Side-chain edits in a minibinder against an actinomycete protein

The target, a putative metal-binding protein from Actinomycetes (possibly one domain of it): MPLLVCQTCPRYDPVHTGSFGRGLDAALVAHPDVRVRRVQCLGGCPDDGVVAVDGIGKARVRFTGLSPDDADAIVVAARAHSGSVSGAPDDWEIPSALTDRLSAVTYKRPPA

The starting binder, a 69-residue miniprotein: SFRRLLRRVRRLRRRYEDEGPFHNFRLRTESGIVIVEIDFEDEDVTIFPEKHPGDQINMTFAELERLAQ

Predicted structure:
């Protein structure tokens, strides 16, 4: 934890810009144990709807192409990532709904 | 340049308590748009092309200071 939620997706749709983050934020109200951080663009365009599961000293794992309808799977991912030691994709179970949407992993450098 | 990035990190550190520990923005470069992620909890920076997030660099603030010299 936290769950990083892009607030500008879909960035290149001027009618619906920001709708992903607003919709997901509304769906996440039911899950107050998931700490949400609203952030700017996380990359991955044009596959709009981007979140990352993150944690201090843990790999930051990014998923693209999501919609607010994916909120339950996203919550499961955030909880599983938070419970893992490393955050790396092989250290926790990615929900099957998200496995094809993993876009990138940031493996953080150990403290000097 | 790494000096400009380090100046941004130092400026944001002064505002960290008011604006939270995570800051990200888009930076236009000659090769395209890159995403910069500054994390004051892990004290690192991650940089990658907007369209190719797997092509990333992660560095600690200490590594950034060395590169900016």
């Amino acid at each position: 934890m936290p769950l990083l939620v892009c607030q500008t997706c879909p960035r290149y749709d001027p009618v619906h810009t920001g709708s992903f983050g607003r919709g997901l934020d509304a769906a996440l109200v039911a899950h107050p144990d998931v700490r949400v951080r609203r952030v700017q663009c996380l990359g991955g365009c044009p596959d709009d709807g981007v979140v990352a599961v993150d944690g201090i000293g843990k790999a930051r794992v990014r998923f693209t192409g999501l919609s607010p309808d994916d909120a339950d799977a996203i919550v499961v991912a955030a909880r599983a990532h938070s419970g893992s030691v490393s955050g790396a994709p092989d250290d926790w179970e990615i929900p099957s709904a998200l496995t094809d949407r993993l876009s990138a992993v940031t493996y953080k450098r150990p403290p000097a | 340049s790494f000096r400009r990035l380090l100046r941004r990190v130092r400026r944001l550190r002064r505002r960290y308590e008011d604006e939270g520990p995570f800051h990200n923005f888009r930076l236009r470069t000659e090769s395209g748009i890159v995403i910069v992620e500054i994390d004051f909890e892990d004290e690192d920076v991650t940089i990658f092309p907007e369209k190719h997030p797997g092509d990333q660099i992660n560095m600690t603030f200490a590594e950034l200071e060395r590169l900016a010299q």

The site combined target strands bearing L4, R37, V39, R60, R62 and S103 to T106 with loops bearing R11, Y12, Q40 to C45, I56, K108 and R109. It was rich in positive charge, with hydrophobic patches and exposed backbone in between. The binder met it mainly with four strands and their connecting loops. All structures and binding effects described here were computed, not observed. Each mutant was made from the best design so far, called the current lead, and compared with it.

The first mutant was E37D/F48Y/G54S. As far as predicted binding went, the combination was highly detrimental, and no reliable complex could be modelled. In the starting binder, E37 formed salt bridges with target R60 and R62, F48 lay against target L42 and R62, and G54 grazed target A104. A shorter acid, an added hydroxyl or a less flexible loop could each have interfered, but their effects could not be separated.

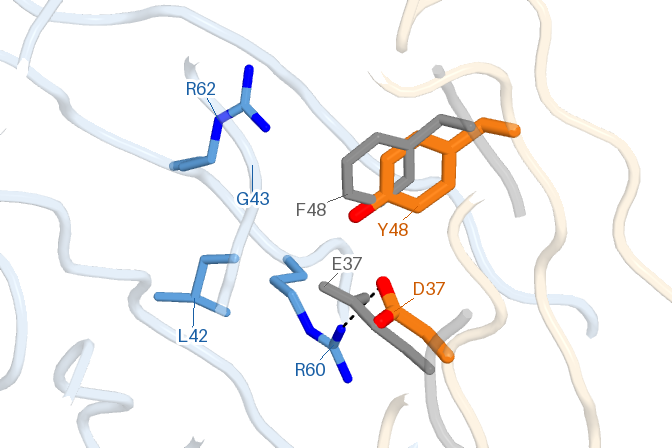
E37D and F48Y near target L42, G43, R60 and R62, with old side chains in gray, new ones in orange and target residues in blue. Here and below, any dashes link polar atoms that lie close in one sampled model; the text counts only contacts that most of the models share.

Q56L appeared to impair modelled binding severely. The binder's loop glutamine had hydrogen-bonded to target T106 and the backbone of V105. Leucine, whose side chain cannot make such bonds, merely rested against target R60 and T106. The whole binder shifted, and its F22 lost contact with target L4 and R60. New salt bridges elsewhere did not compensate, suggesting that a polar group at position 56 helped hold the binder in register.

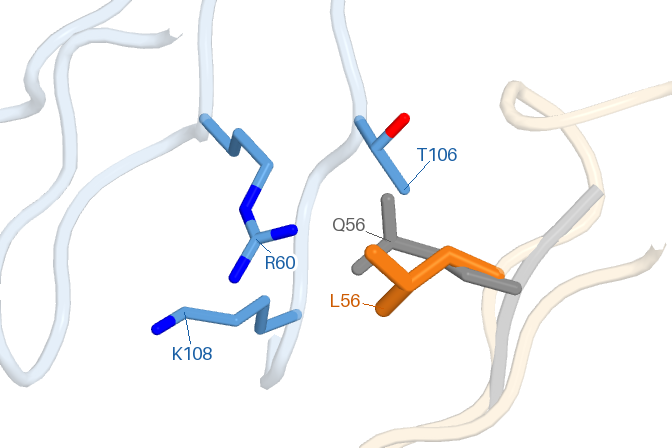
Q56L with target R60, T106 and K108, the old binder superimposed on the new pose.

For N24T/D44Q/Q56N, the prediction in a word was better, and this mutant became the current lead. On the binder's first strand, T24 kept a hydrogen bond to the backbone of target C41 but gave up the one to Q40. On the third strand, D44 had scarcely reached target K108, whereas Q44 lay along K108 and R109 and bonded to the R109 backbone. N56, though shorter than glutamine, preserved the bonds to target V105 and T106. Binder D39 also gained a salt bridge with target K108, and binder T46 a hydrogen bond to target R60. The gain belonged to the edits as a set.

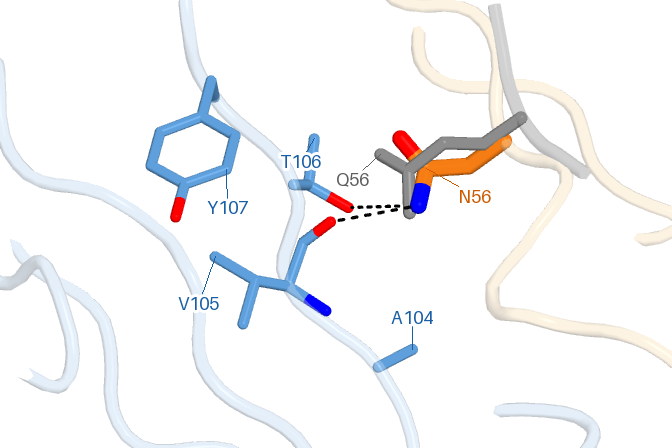
Q56N beside target A104, V105, T106 and Y107.

Following F22Y/E37D/E41M, the binder was expected to hold the target less tightly. F22, on its first strand, had nestled among target L4, R37, V39 and R60. Tyrosine kept L4 and R37 and reached P2, but left V39 and R60. Binder D37 retained the salt bridges with target R60 and R62, and M41 touched target I56 as glutamate had. Altered ring packing was one plausible cause, though the hydrogen bonds from binder T46 and N56 to target R60 and T106 also disappeared.

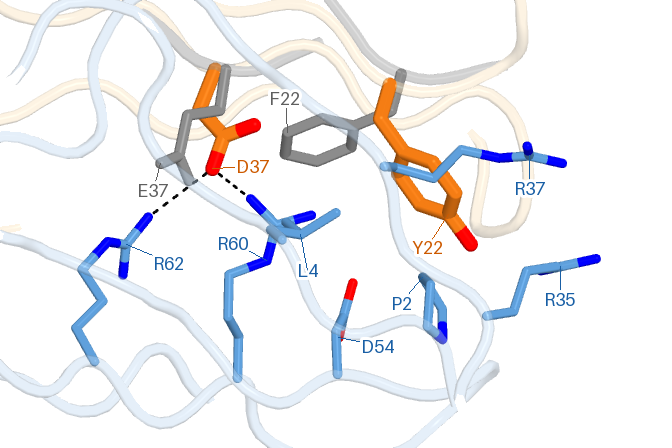
F22Y and E37D among target P2, L4, R35, R37, D54, R60 and R62.

With R26M/D39W/N58L, predicted engagement with the target was greatly impaired. Binder M26 still touched target R11, but lacked the arginine's hydrogen bond to Y12 and contact with C41. On the second strand, W39 traded salt bridges with target R60 and K108 for packing against L4. Binder L58 moved from target T106 to K108 and R109. The mutant removed like-charge pairings with target R11 and D54, but that relief was probably outweighed by the lost polar bonds.

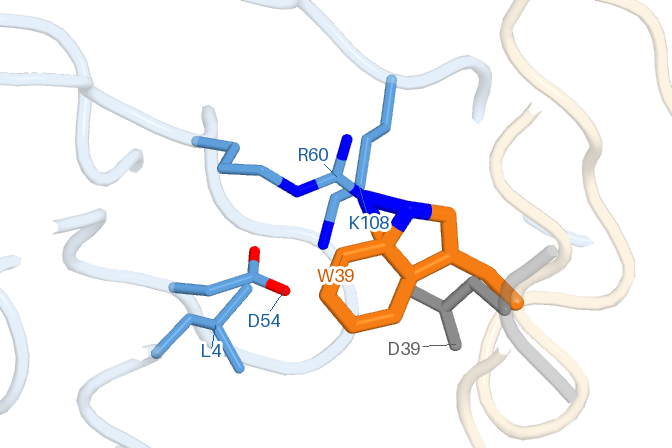
D39W with target L4, D54, R60 and K108.

Introducing T24I decreased the binder's computed affinity. Isoleucine packed against target V39 and C41 but had no hydroxyl to bond with the C41 backbone, and binder I35 lost touch with target G43. A bulkier, wholly nonpolar branched side chain may have fitted poorly beside this stretch of target backbone.

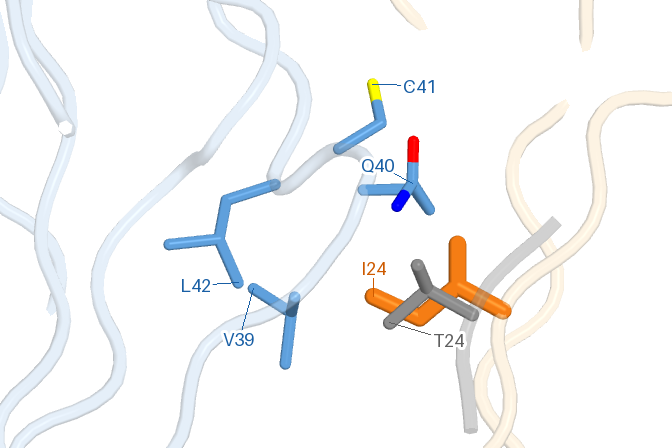
T24I next to target V39, Q40, C41 and L42.

Where predicted binding was concerned, P21Y was roughly neutral, and it was not carried forward. The binder's loop proline had touched only target R37. Tyrosine also reached target P2 and L4 and hydrogen-bonded to D54, while binder F22 exchanged its packing on target R37 for a backbone hydrogen bond. A more extensive set of contacts did not, by itself, make a better design.

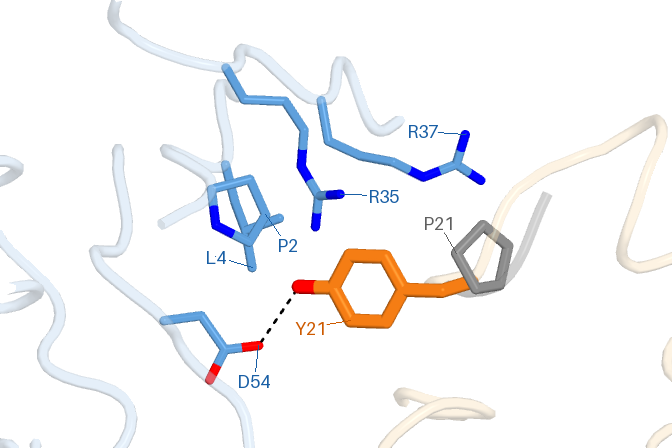
P21Y with target P2, L4, R35, R37 and D54.

P21G/T24S/N58E appeared to weaken binding in the model. Binder G21 only brushed target R37, S24 kept the bond to the target C41 backbone, and E58 left target T106 for R109, making a backbone hydrogen bond but no salt bridge. Elsewhere, binder F22 lost its packing on target R37, and binder T46 its bond to target R60. No single edit could be blamed.

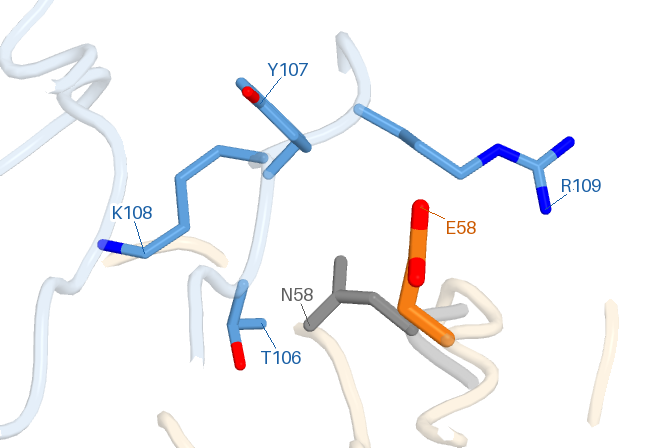
N58E alongside target T106, Y107, K108 and R109.

The forecast for F22H/I33H/E41N, put briefly, was much worse, with no dependable pose. In the current lead, F22 filled the patch around target L4 and V39, I33 lay just within reach of target Y12, and E41 rested on target I56. The mutant put a smaller, more polar ring at position 22 and removed an acid near a basic surface. Either could have hurt, as could the histidine at 33.

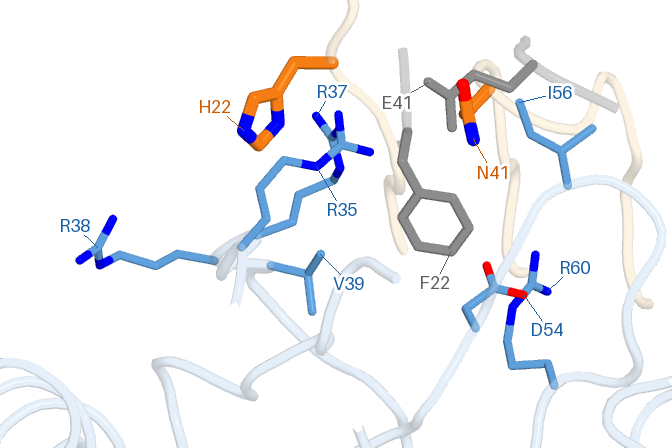
F22H and E41N, overlaid on the earlier design's pose, near target R35, R37, V39, D54, I56 and R60.

After R26K/E37A/E63Q, the binder was predicted to bind far less tightly, and its placement became uncertain. Alanine could not reproduce binder E37's salt bridges with target R60 and R62, nor could glutamine replace the one from E63, on the binder's second helix, to target R109. Lysine kept the charge at 26 but lacked the guanidinium group of the arginine that had bonded to target Y12. Lost charge complementarity was a reasonable, though unisolated, explanation.

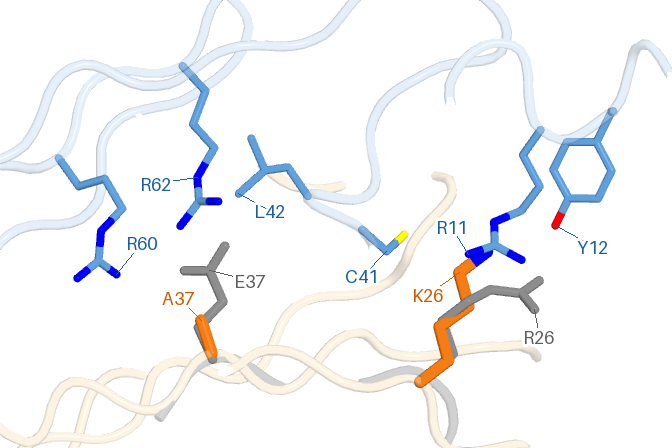
R26K and E37A, overlaid on the earlier design's pose, with target R11, Y12, C41, L42, R60 and R62.

When the binder took on F22R, its computed engagement was badly impaired, and no credible pose emerged. This lone edit replaced an aromatic ring with a positive charge at a spot lined by target L4 and V39 and flanked by R37 and R60. Poorer hydrophobic packing and charge repulsion probably both contributed. That reading also fitted the setbacks in mutants carrying the more polar tyrosine and histidine there.

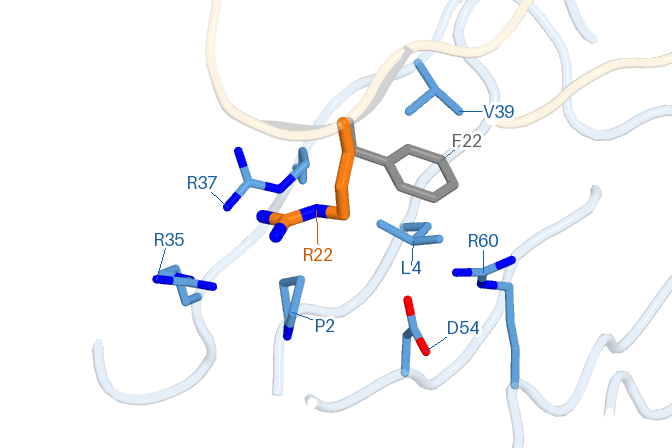
F22R, overlaid on the earlier design's pose, among target P2, L4, R35, R37, V39, D54 and R60.

Introducing T24M left predicted affinity about unchanged, and the current lead kept threonine. Methionine gave up the hydrogen bond to the target C41 backbone but spread across V39, Q40 and C41. That bond was therefore apparently dispensable. A flexible, unbranched chain may have recovered enough packing to offset it, where the stiffer isoleucine had not.

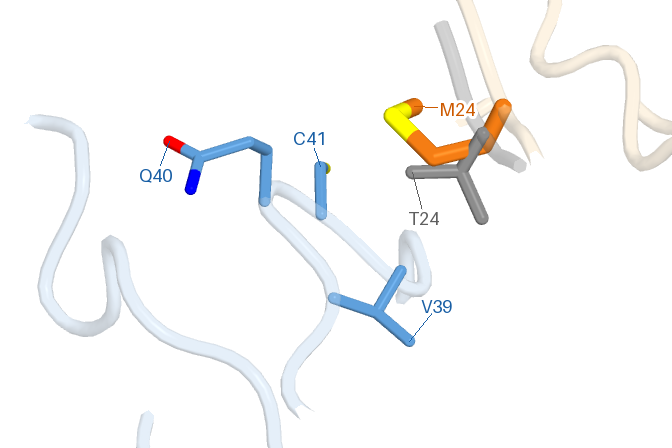
T24M against target V39, Q40 and C41.

In terms of modelled binding, G54K was beneficial, and it joined the current lead. Glycine in this binder loop had hardly met target S103 and A104, whereas lysine packed against both. No salt bridge appeared, so the benefit probably came from a longer side chain filling space at the rim of the interface, rather than from its charge.

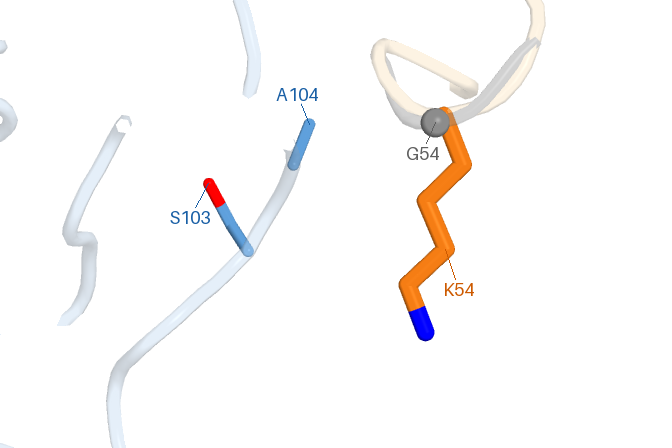
G54K beside target S103 and A104.

T24N, which restored the starting residue, appeared to impair predicted binding. Asparagine bonded to the backbone of both target Q40 and C41 but lost the packing that threonine now made on V39. Binder E41 also lost a salt bridge with target R37, and binder E50 its contact with target Y12. This reversal suggested that threonine had contributed to the earlier gain, and that fit mattered more here than extra hydrogen bonding.

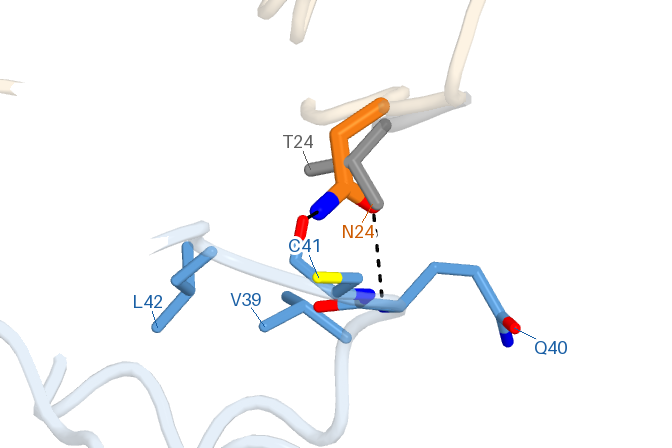
T24N next to target V39, Q40, C41 and L42.

Summed up, the prediction for D42K was far worse, and the binder could no longer be placed with confidence. The loop aspartate had formed a salt bridge with target K108, bonded to the target G57 backbone and packed against I56. Reversing its charge presumably turned attraction to K108 into repulsion and sacrificed the backbone bond too.

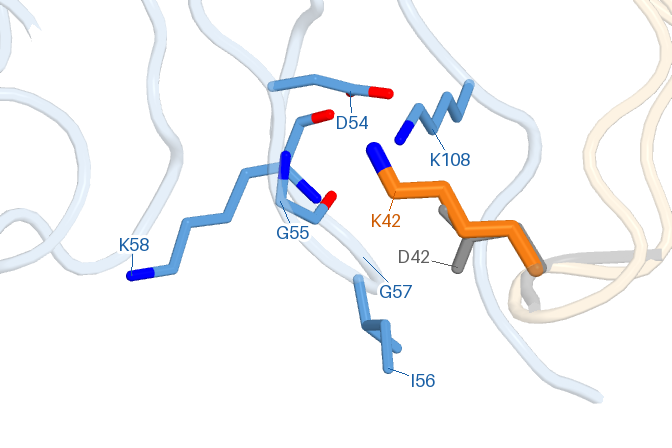
D42K, overlaid on the earlier design's pose, near target D54 to K58 and K108.

Following P21G, the binder was expected to bind much more tightly, and the edit was kept. The contacts did not explain this: glycine barely reached target R37, on which proline had packed, and the only addition was a like-charge approach of binder D42 to target D54. Greater loop freedom may have let the neighbouring strand settle. The same edit had appeared in an unsuccessful mutant, with T24S/N58E and without G54K, showing how little a combined result says about each part.

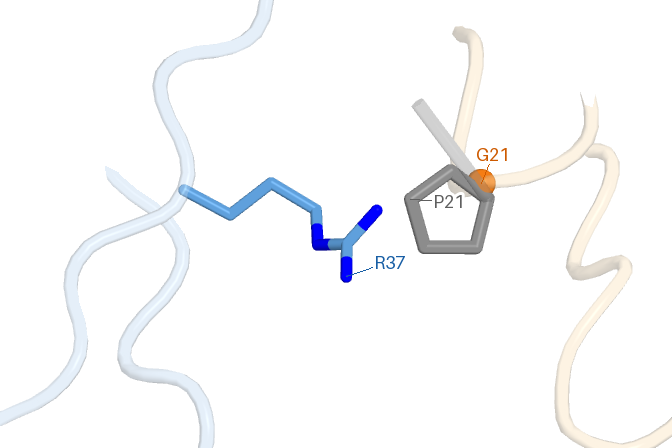
P21G beside target R37.

The best design overall carried P21G/N24T/D44Q/G54K/Q56N. It had a confidently modelled interface and was predicted to bind far better than the start.

Its sequence: SFRRLLRRVRRLRRRYEDEGGFHTFRLRTESGIVIVEIDFEDEQVTIFPEKHPKDNINMTFAELERLAQ

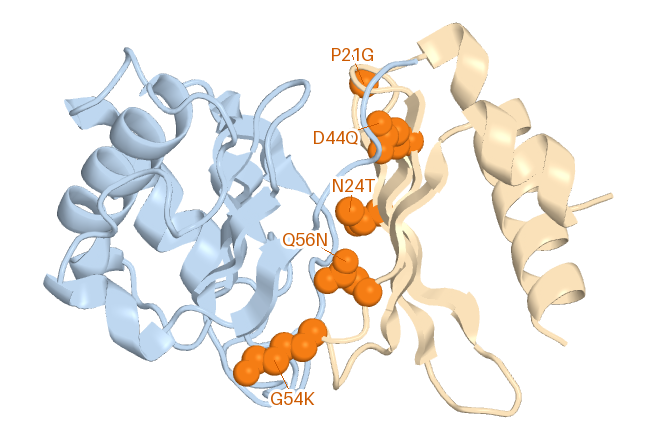
The final complex, with the target in pale blue, the binder in pale orange and side chains that differ from the start as orange spheres.

For this target, the predictions favored a hydrophobic ring, phenylalanine, at binder position 22 against target L4 and V39, an acid at 42 facing target K108, and an amide at 56 bonding to target V105 and T106. Threonine suited position 24 beside target V39 and C41, with methionine about equal. At the edges, glycine was preferred at 21, and lysine at 54 over target S103 and A104.

Other features were supported only by combined edits: binder acids at 37, 39 and 63 paired with target R60, R62, K108 and R109, binder R26 bonded to target Y12, binder Q44 along target R109, and binder F48 on target L42. The predictions argued against positive charge at 22 or 42, leucine at 56, isoleucine or asparagine at 24, and stripping away acids that met the target's arginines and lysine.